Nanobody design against a Lysobacter FimD/PapC C-terminal domain-containing protein

The target was a FimD/PapC C-terminal domain-containing protein from an unclassified Lysobacter: MRFSIQKIRAAVLILHDAAGQALPVGTRVHGPGGTDAVVGYDGEVYLESLQDHNDLRIDTPAGACRVRFDYPAHAQGIARIGPLSCAAQVSP

The starting nanobody, numbered sequentially along its chain: DVQLVESGGGLVQPGGSLRLSCAASESIAGFSFLAWYRQGPGEQRELVAVILSSGRPNYADSVKGRFTISRDNAKNMVYLLMSNLRPEDTAVYYCNRGRSAPWGQGTQVTVSS

Predicted starting complex, target first:
Amino acid sequence: MRFSIQKIRAAVLILHDAAGQALPVGTRVHGPGGTDAVVGYDGEVYLESLQDHNDLRIDTPAGACRVRFDYPAHAQGIARIGPLSCAAQVSP
Amino acid sequence: DVQLVESGGGLVQPGGSLRLSCAASESIAGFSFLAWYRQGPGEQRELVAVILSSGRPNYADSVKGRFTISRDNAKNMVYLLMSNLRPEDTAVYYCNRGRSAPWGQGTQVTVSS
């Protein structure tokens, strides 16, 4: 019997600030569907249920910022995405 | 620099059980997740199980119902309890915390019929 591989659409994001430094451990990432994740060592955060196109808010000690990225086509297992620079949001 | 060291592998008969251990040199509370992977002879490395910082696990379909991932923050350990082992589970098993590139030495599991 053949069945489809359950896709979890998971990734580890590597998150840096605008200066290129890894975001600190404990930084909160607002994941898809309102799920939260927490940055661990080396700026790395694990997320599931990612969409084709993602735009996530991140709460750092210096303020909120966002990252935008696409989930890789043909990814299997846990994709690695980044480094992504999380620059502070500035309203026009 | 956090090191992860795998242990607990060995030779086991089909239907047997093993518990793999992943020892961390620093607190595992700082990982967003920890995972077990495996690589069989001539195969690509594949994801086996994930445990999130919340303690929630996730499993590859091929091991659901047979393998259990767990974590013990006080001991800085992550475990993979493998039950009802099959020859297809023969592989080197690796623990990883989502860092780029560095894999440990792994621990060999051989299920011999």
């Amino acid at each position: 019997m053949r069945f489809s591989i359950q896709k979890i659409r998971a990734a580890v994001l590597i998150l840096h600030d605008a200066a290129g430094q890894a975001l600190p451990v404990g930084t909160r990432v607002h994941g898809p569907g309102g799920t939260d994740a927490v940055v661990g060592y080396d700026g790395e955060v694990y997320l599931e249920s990612l969409q084709d196109h993602n735009d996530l808010r991140i709460d750092t000690p210096a303020g909120a910022c966002r990252v935008r990225f696409d989930y890789p086509a043909h990814a299997q297992g846990i994709a690695r995405i980044g480094p992504l620079s999380c620059a502070a949001q500035v309203s026009p | 620099d956090v090191q992860l060291v795998e242990s607990g592998g060995g030779l086991v008969q089909p239907g047997g059980s093993l518990r793999l251990s992943c020892a961390a040199s620093e607190s595992i509370a700082g990982f967003s997740f920890l995972a077990w992977y495996r690589q069989g002879p001539g195969e690509q490395r594949e994801l086996v199980a994930v445990i999130l910082s919340s303690g929630r696990p996730n499993y590859a379909d091929s091991v659901k119902g047979r393998f259990t991932i767990s974590r013990d923050n006080a001991k800085n350990m992550v475990y993979l309890l493998m039950s009802n082992l099959r020859p297809e589970d023969t592989a080197v098993y690796y623990c990883n915390r989502g860092r780029s590139a560095p894999w440990g030495q792994g621990t060999q599991v051989t299920v011999s019929s």

All structures and binding changes here were computed predictions, not measurements.

Step 1. We began with aspartate in place of the binder's Asn58, a CDR2 residue that grazed the target's Ile8 and Glu48. The mutation was worth a look, because it impaired predicted binding, and we kept the starting design. No reliable pose emerged, but a negative charge beside the target's Glu48 may have been repelled.

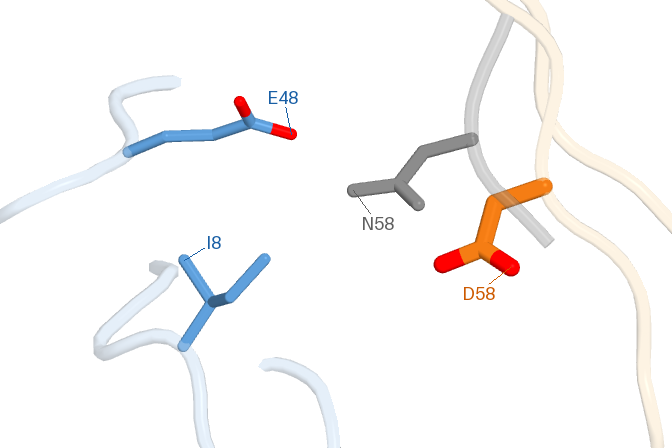
Aspartate in place of binder Asn58 near target Ile8 and Glu48, with the old side chain gray, the new one orange and the target's residues blue. These views use one predicted model apiece and draw its polar contacts as dashes; the description keeps to bonds found in a majority of the models.

Step 2. Next came arginine in place of the binder's Ser32, tyrosine in place of Gly98 and glycine in place of Ser100. Ser32, in CDR1, lay against target Val45 and hydrogen-bonded to the backbone of target Val38 and Tyr46. Both CDR3 residues brushed target Glu44, and Ser100 also brushed target Arg80. The variant came out likely looser than the best design so far and was dropped. Its placement was uncertain, though arginine may have been too bulky for the serine's site.

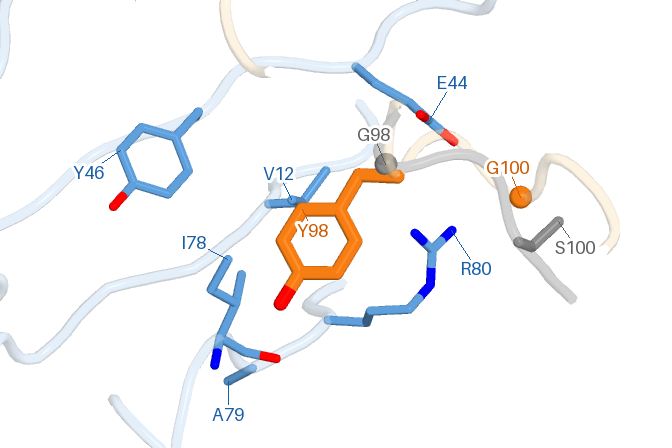
Tyrosine in place of binder Gly98 and glycine in place of Ser100, laid onto the earlier pose near target Glu44 and Arg80.

Step 3. We tried tyrosine in place of the binder's Phe33, whose CDR1 ring rested on target Val12, Tyr46 and Ile78. Put simply, the binder was predicted to stick about as before, so phenylalanine stayed. Tyrosine touched target Val12 and hydrogen-bonded to Glu44 but left Tyr46 and Ile78, perhaps an even trade.

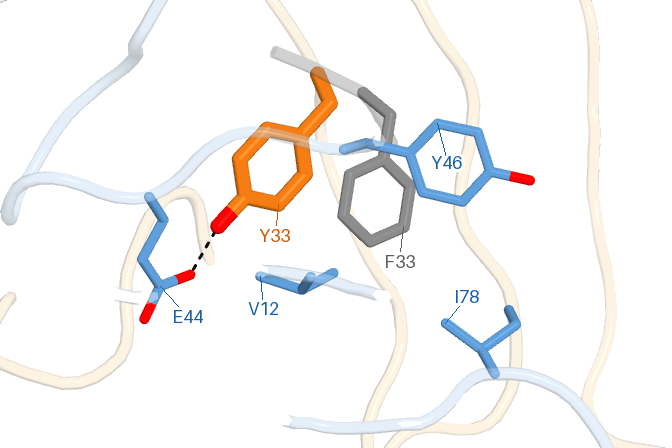
Tyrosine in place of binder Phe33, with target Val12, Glu44, Tyr46 and Ile78.

Step 4. Here we had isoleucine in place of the binder's Phe31, proline in place of Ser32 and asparagine in place of Ser100. Phe31 leaned on target Tyr41, Ser32 bonded to the target's backbone, and Ser100 sat at the interface's edge. What the trio did, basically, was reduce predicted binding, and we discarded it. There was no dependable pose, but losing an aromatic ring and a hydroxyl from CDR1 was a plausible cause.

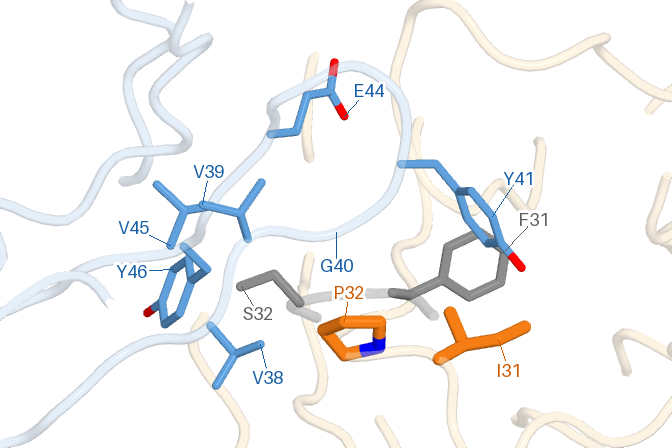
Proline in place of binder Ser32 and isoleucine in place of Phe31, near target Val38, Tyr41, Val45 and Tyr46.

Step 5. This step put valine in place of the binder's Gly30, threonine in place of Val50 and threonine in place of Gly98. Gly30 shared a backbone hydrogen bond with target Tyr41, Val50 touched target Tyr46, and Gly98 skimmed target Glu44. We could think of the set as a predicted downgrade, and it was left behind. The complex was too uncertain to interpret, although branched residues might have strained loops that relied on glycine.

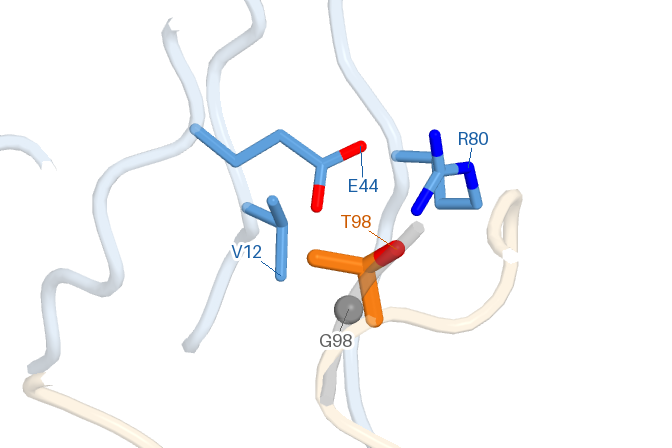
Threonine in place of binder Gly98, laid onto the earlier pose near target Val12, Glu44 and Arg80.

Step 6. We then put valine in place of the binder's Phe33, tryptophan in place of Val50 and histidine in place of Arg97. The first two both contacted target Tyr46, while Arg97, in CDR3, formed a salt bridge with target Asp42. The combination deserved a look, because it improved predicted binding, and it became the best design so far.

The pose shifted. Binder Trp50 covered target Ile8, Tyr46 and Ile78 and hydrogen-bonded to Tyr46, while binder Val33 touched only Tyr46. Binder His97 just reached target Glu44, Leu47 gained target Gly77, and Ser32 lost its bond to target Val38. Shrinking one side chain may have made room for the other to cover a hydrophobic patch, but no mutation could take sole credit.

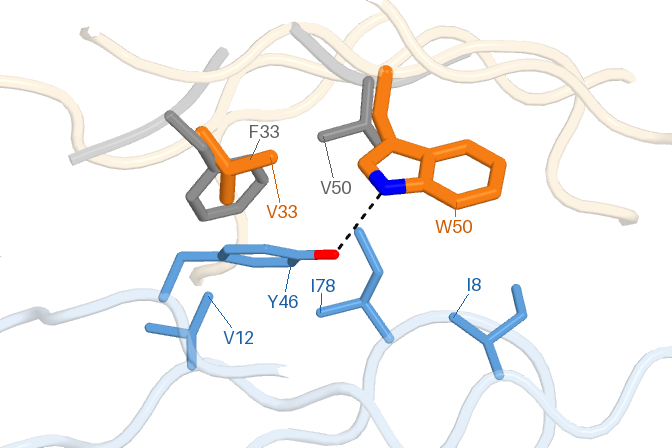
Tryptophan in place of binder Val50 and valine in place of Phe33, with target Ile8, Val12, Tyr46 and Ile78.

Step 7. On that design we tried glycine in place of Ser32, isoleucine in place of Val33 and phenylalanine in place of Arg56. The first two contacted target Tyr46, and Arg56, in CDR2, formed a salt bridge with target Glu48. The result was a binder likely far looser than the best design so far, which we retained. No convincing pose was found, but the mutations removed both a hydroxyl and a paired charge, and either could have mattered.

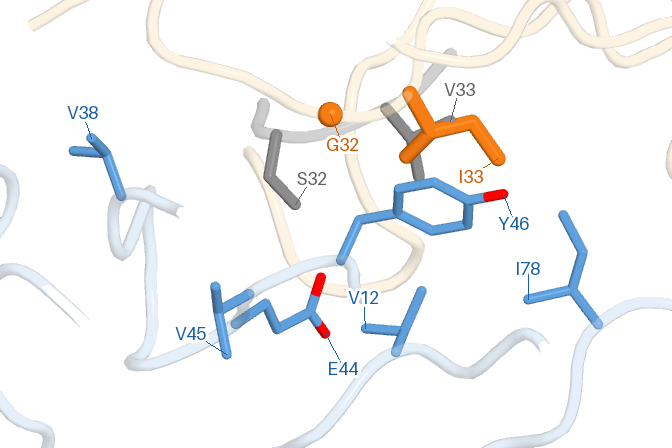
Isoleucine in place of binder Val33 and glycine in place of Ser32, near target Val12, Val45 and Tyr46.

Step 8. We combined glycine in place of the binder's Ser32 with phenylalanine in place of Leu52 and leucine in place of Arg99. Ser32 and CDR2's Leu52 both met target Tyr46, while CDR3's Arg99 grazed target Arg80. Simply put, this binder was expected to stick far less tightly, and we set it aside. Its pose was unresolved, though the glycine it shared with step 7 was a suspect.

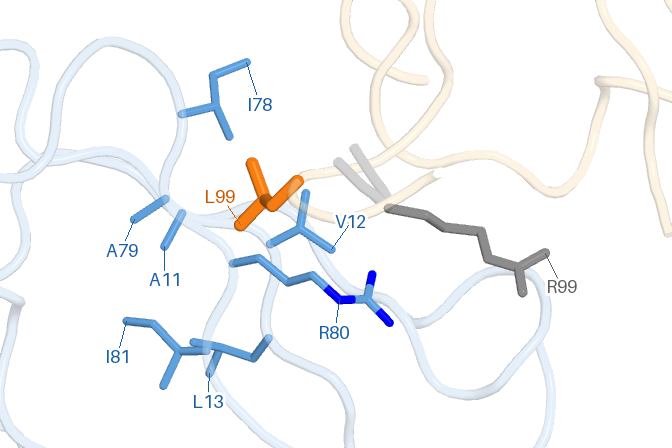
Leucine in place of binder Arg99, laid onto the earlier pose near target Val12, Ile78 and Arg80.

Step 9. Next were arginine in place of the binder's Gly30, isoleucine in place of Leu52 and asparagine in place of Arg99. The old residues touched target Tyr41, Tyr46 and, faintly, Arg80, respectively. What these mutations did was boost predicted binding, and all three were carried forward. Binder Arg30 kept the backbone bond and added packing against target Tyr41, Ile52 stayed on target Tyr46, and Asn99 hydrogen-bonded to the backbone of target Ile78. Removing a positive charge near target Arg80 may have helped, although the mutations were not separated here.

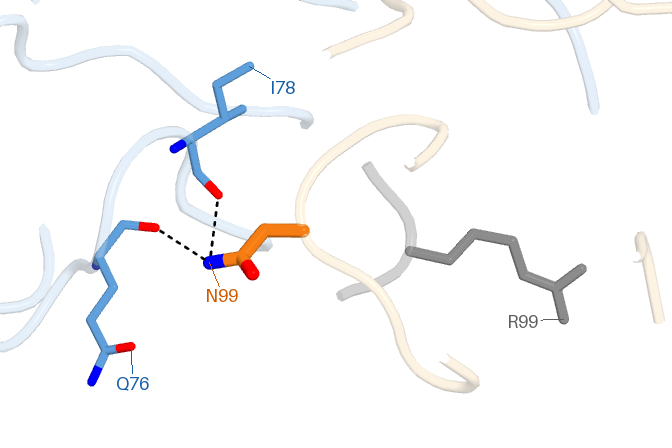
Asparagine in place of binder Arg99 near target Gln76 and Ile78, with the old binder laid onto the new pose.

Step 10. We tested glycine in place of the binder's Arg56, the salt-bridge partner of target Glu48. This counted as a downgrade to predicted binding, so arginine stayed. Glycine made no lasting contact, and CDR1 rearranged: binder Arg30 and Ser32 found target Asp42 and Glu44, while contacts with target Tyr41 and Val45 were lost. The missing salt bridge was the likeliest cause.

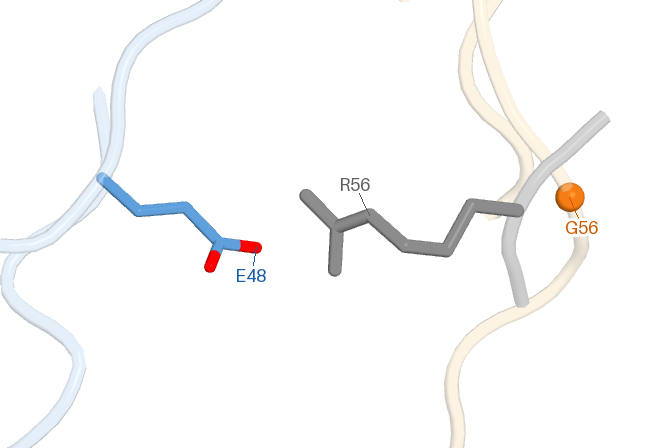
Glycine in place of binder Arg56, with target Glu48.

Step 11. Then came isoleucine in place of the binder's Arg30, leucine in place of Ser32 and leucine in place of Trp50. Arg30 hydrogen-bonded to target Tyr41, and the other two to target Tyr46. The set merited a look, because it greatly impaired predicted binding, and it was not kept. Binder Ile30 still touched target Tyr41, Leu32 met target Gly40, Val45 and Tyr46, and Leu50 met target Ile5 and Ile78. All three hydrogen bonds had gone, and hydrophobic contact apparently did not compensate.

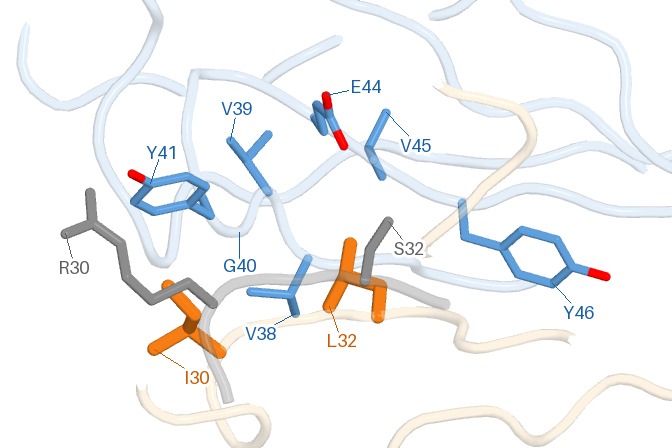
Leucine in place of binder Ser32 and isoleucine in place of Arg30, near target Gly40, Tyr41, Val45 and Tyr46.

Step 12. We put aspartate in place of the binder's Ser100, which now rested against target Arg80. The variant was likely on par with the best design so far, and we kept serine. Aspartate touched target Arg80 without forming a salt bridge, which may explain the lack of gain. CDR1 rearranged as in step 10, suggesting that this shift alone had not caused that earlier loss.

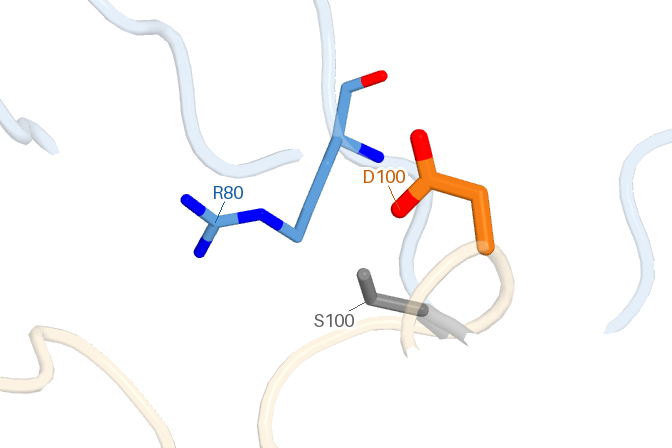
Aspartate in place of binder Ser100 beside target Arg80, with the old binder laid onto the new pose.

Step 13. This step had methionine in place of the binder's Glu26, tryptophan in place of Val33 and methionine in place of Trp50. Glu26, in CDR1, hydrogen-bonded to target Tyr41, while the others sat against target Tyr46. In plain terms, the binder was predicted to stick much less tightly, and we dropped it. Without a trustworthy pose, we could only guess that a tryptophan at binder position 33 failed to stand in for the one at 50.

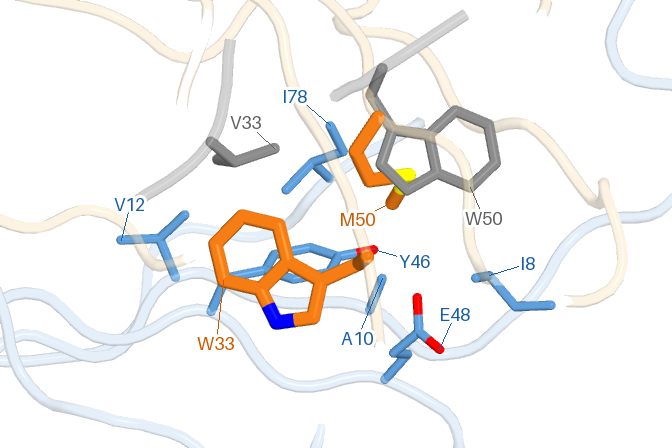
Methionine in place of binder Trp50 and tryptophan in place of Val33, near target Ile8, Val12, Tyr46 and Ile78.

Step 14. We tried leucine in place of the binder's Arg30, serine in place of Phe31 and glutamate in place of Ser32. The first two lay against target Tyr41, and Ser32 against target Val45 and Tyr46. What this did, basically, was sharply reduce predicted binding, so it went no further. Binder Leu30 touched target Val25 and Tyr41 without the backbone bond, Ser31 had no steady partner, and Glu32 only skimmed target Val38 and Tyr46. CDR1 seemed to have lost most of its hold.

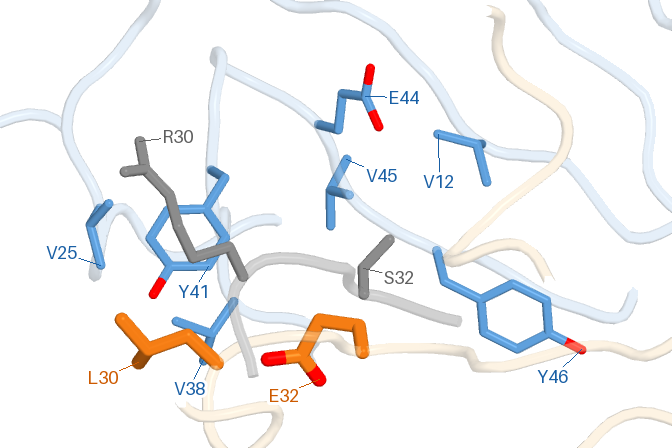
Glutamate in place of binder Ser32 and leucine in place of Arg30, near target Val25, Val38, Tyr41 and Tyr46.

Step 15. We put glycine back in place of the binder's Arg30, which packed against target Tyr41 and shared a backbone bond with it. We could think of this as a large upgrade to predicted binding, and it became the best design so far. Glycine kept that bond, and binder Gly98 gained a backbone hydrogen bond to target Arg80. Glycine's flexibility may have let the binder settle better. The gain in step 9 had evidently come from binder Ile52, Asn99 or both, despite the arginine.

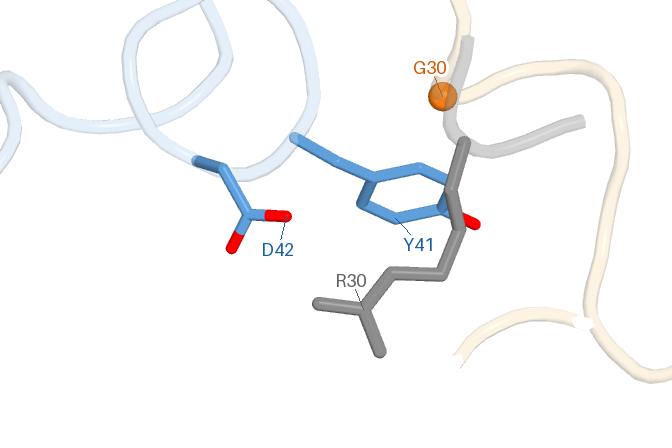
Glycine in place of binder Arg30, with target Tyr41 and Asp42.

Step 16. Next came proline in place of the binder's Gly30, leucine in place of Arg56 and glutamine in place of Asn99. The old residues bonded to target Tyr41, Glu48 and Ile78, respectively. The trio was worth examining, because it severely impaired predicted binding, and we discarded it. Binder Pro30 kept the backbone bond and pressed on target Tyr41, but Leu56 had no stable contact and the longer Gln99 only brushed target Ile78 and Arg80. Losing two polar anchors probably contributed.

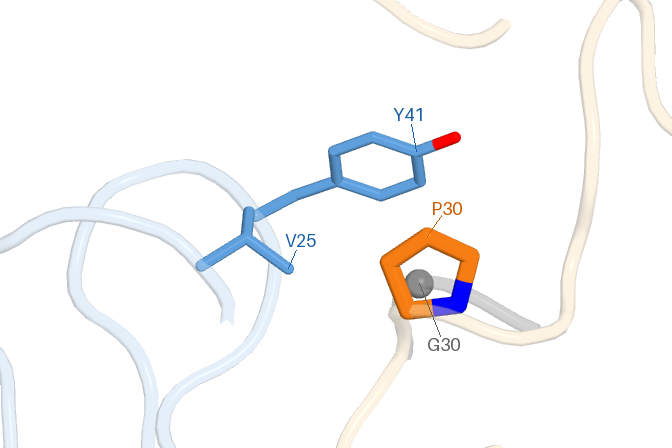
Proline in place of binder Gly30, with target Val25 and Tyr41.

Step 17. We combined valine in place of the binder's Ser32, glutamine in place of Arg56 and tyrosine in place of Ser100. The old residues engaged target Tyr46, Glu48 and Arg80, respectively. This binder was likely looser than the best design so far and was set aside. Binder Val32 touched target Val12, Glu44, Val45 and Tyr46 but made no hydrogen bond, Gln56 disengaged, and Tyr100 lay on target Arg80. Bonds to target Tyr41 were reshuffled, and binder His97 and Gly98 lost theirs to target Glu44 and Arg80. Again, broader packing did not appear to replace polar contacts.

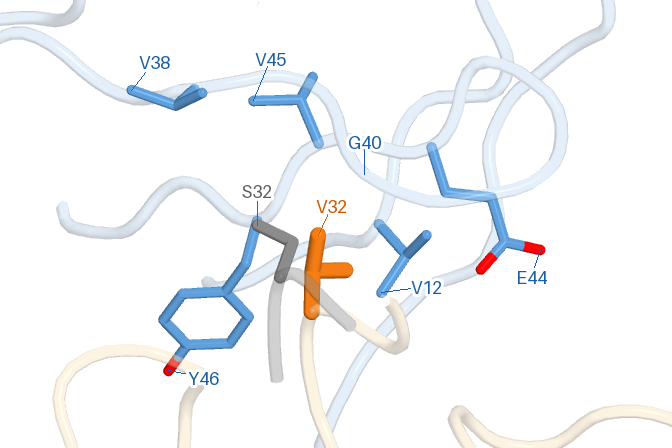
Valine in place of binder Ser32, with target Val12, Glu44, Val45 and Tyr46.

Step 18. We tried valine in place of the binder's Trp50, valine in place of Asn58 and arginine in place of His97. Trp50 covered target Ile8, Tyr46 and Ile78, Asn58 grazed target Glu48, and His97 hydrogen-bonded to target Glu44. Put simply, the binder was predicted to stick about as before, and the best design so far stood. Binder Val50 made only glancing contacts, but Val58 reached target Ile8, and Arg97 formed salt bridges with target Asp42 and Glu44 and bonded to the backbone of Tyr41. Binder Ser32 also regained its bond to target Val38. These gains may have offset the missing tryptophan.

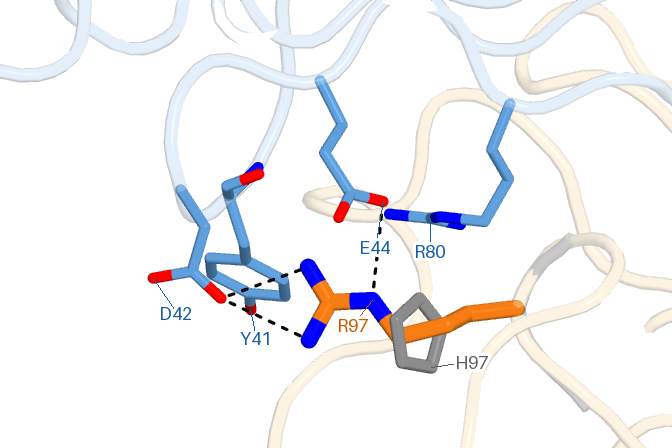
Arginine in place of binder His97, with target Tyr41, Asp42, Glu44 and Arg80.

The best design overall came from step 15 and carried Val33, Trp50, Ile52, His97 and Asn99. It had a confidently modelled interface and was predicted to bind far better than the start.

Its sequence was: DVQLVESGGGLVQPGGSLRLSCAASESIAGFSVLAWYRQGPGEQRELVAWIISSGRPNYADSVKGRFTISRDNAKNMVYLLMSNLRPEDTAVYYCNHGNSAPWGQGTQVTVSS

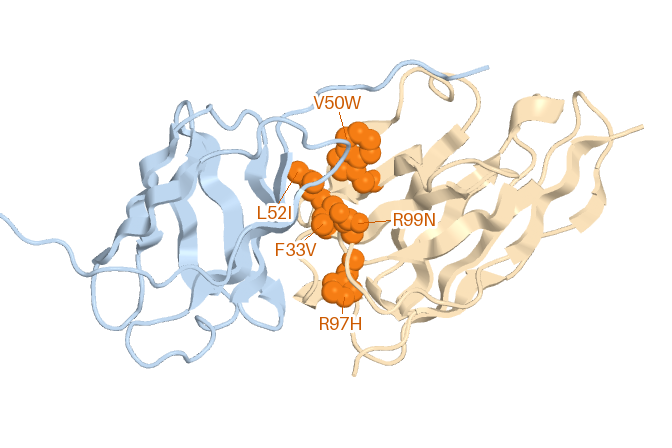
The final complex, with the target pale blue, the binder pale orange and the side chains that differ from the start as orange spheres.

So what did this target want? The predictions favored hydrophobic cover over its Ile8, Tyr46 and Ile78, supplied by the binder's Trp50 with Val33, Ile52 and framework Leu47 alongside. Tryptophan was not indispensable, since valine did about as well when accompanied by Val58 and Arg97. Against target Tyr41, they favored glycine at binder position 30 and an aromatic ring at 31. A small hydroxyl at 32 suited the backbone of target Tyr46, and every variant lacking that serine fared worse, although it was never mutated alone.

Around that core, the predictions favored arginine at binder position 56 for target Glu48, a hydrogen-bond donor at 97 for target Glu44, glycine at 98 beside target Arg80, and a short amide at 99 for the backbone of target Ile78. They argued against arginine at binder position 30, aspartate at 58, removing the charge at 56, and trading well-placed polar contacts for extra hydrophobic bulk.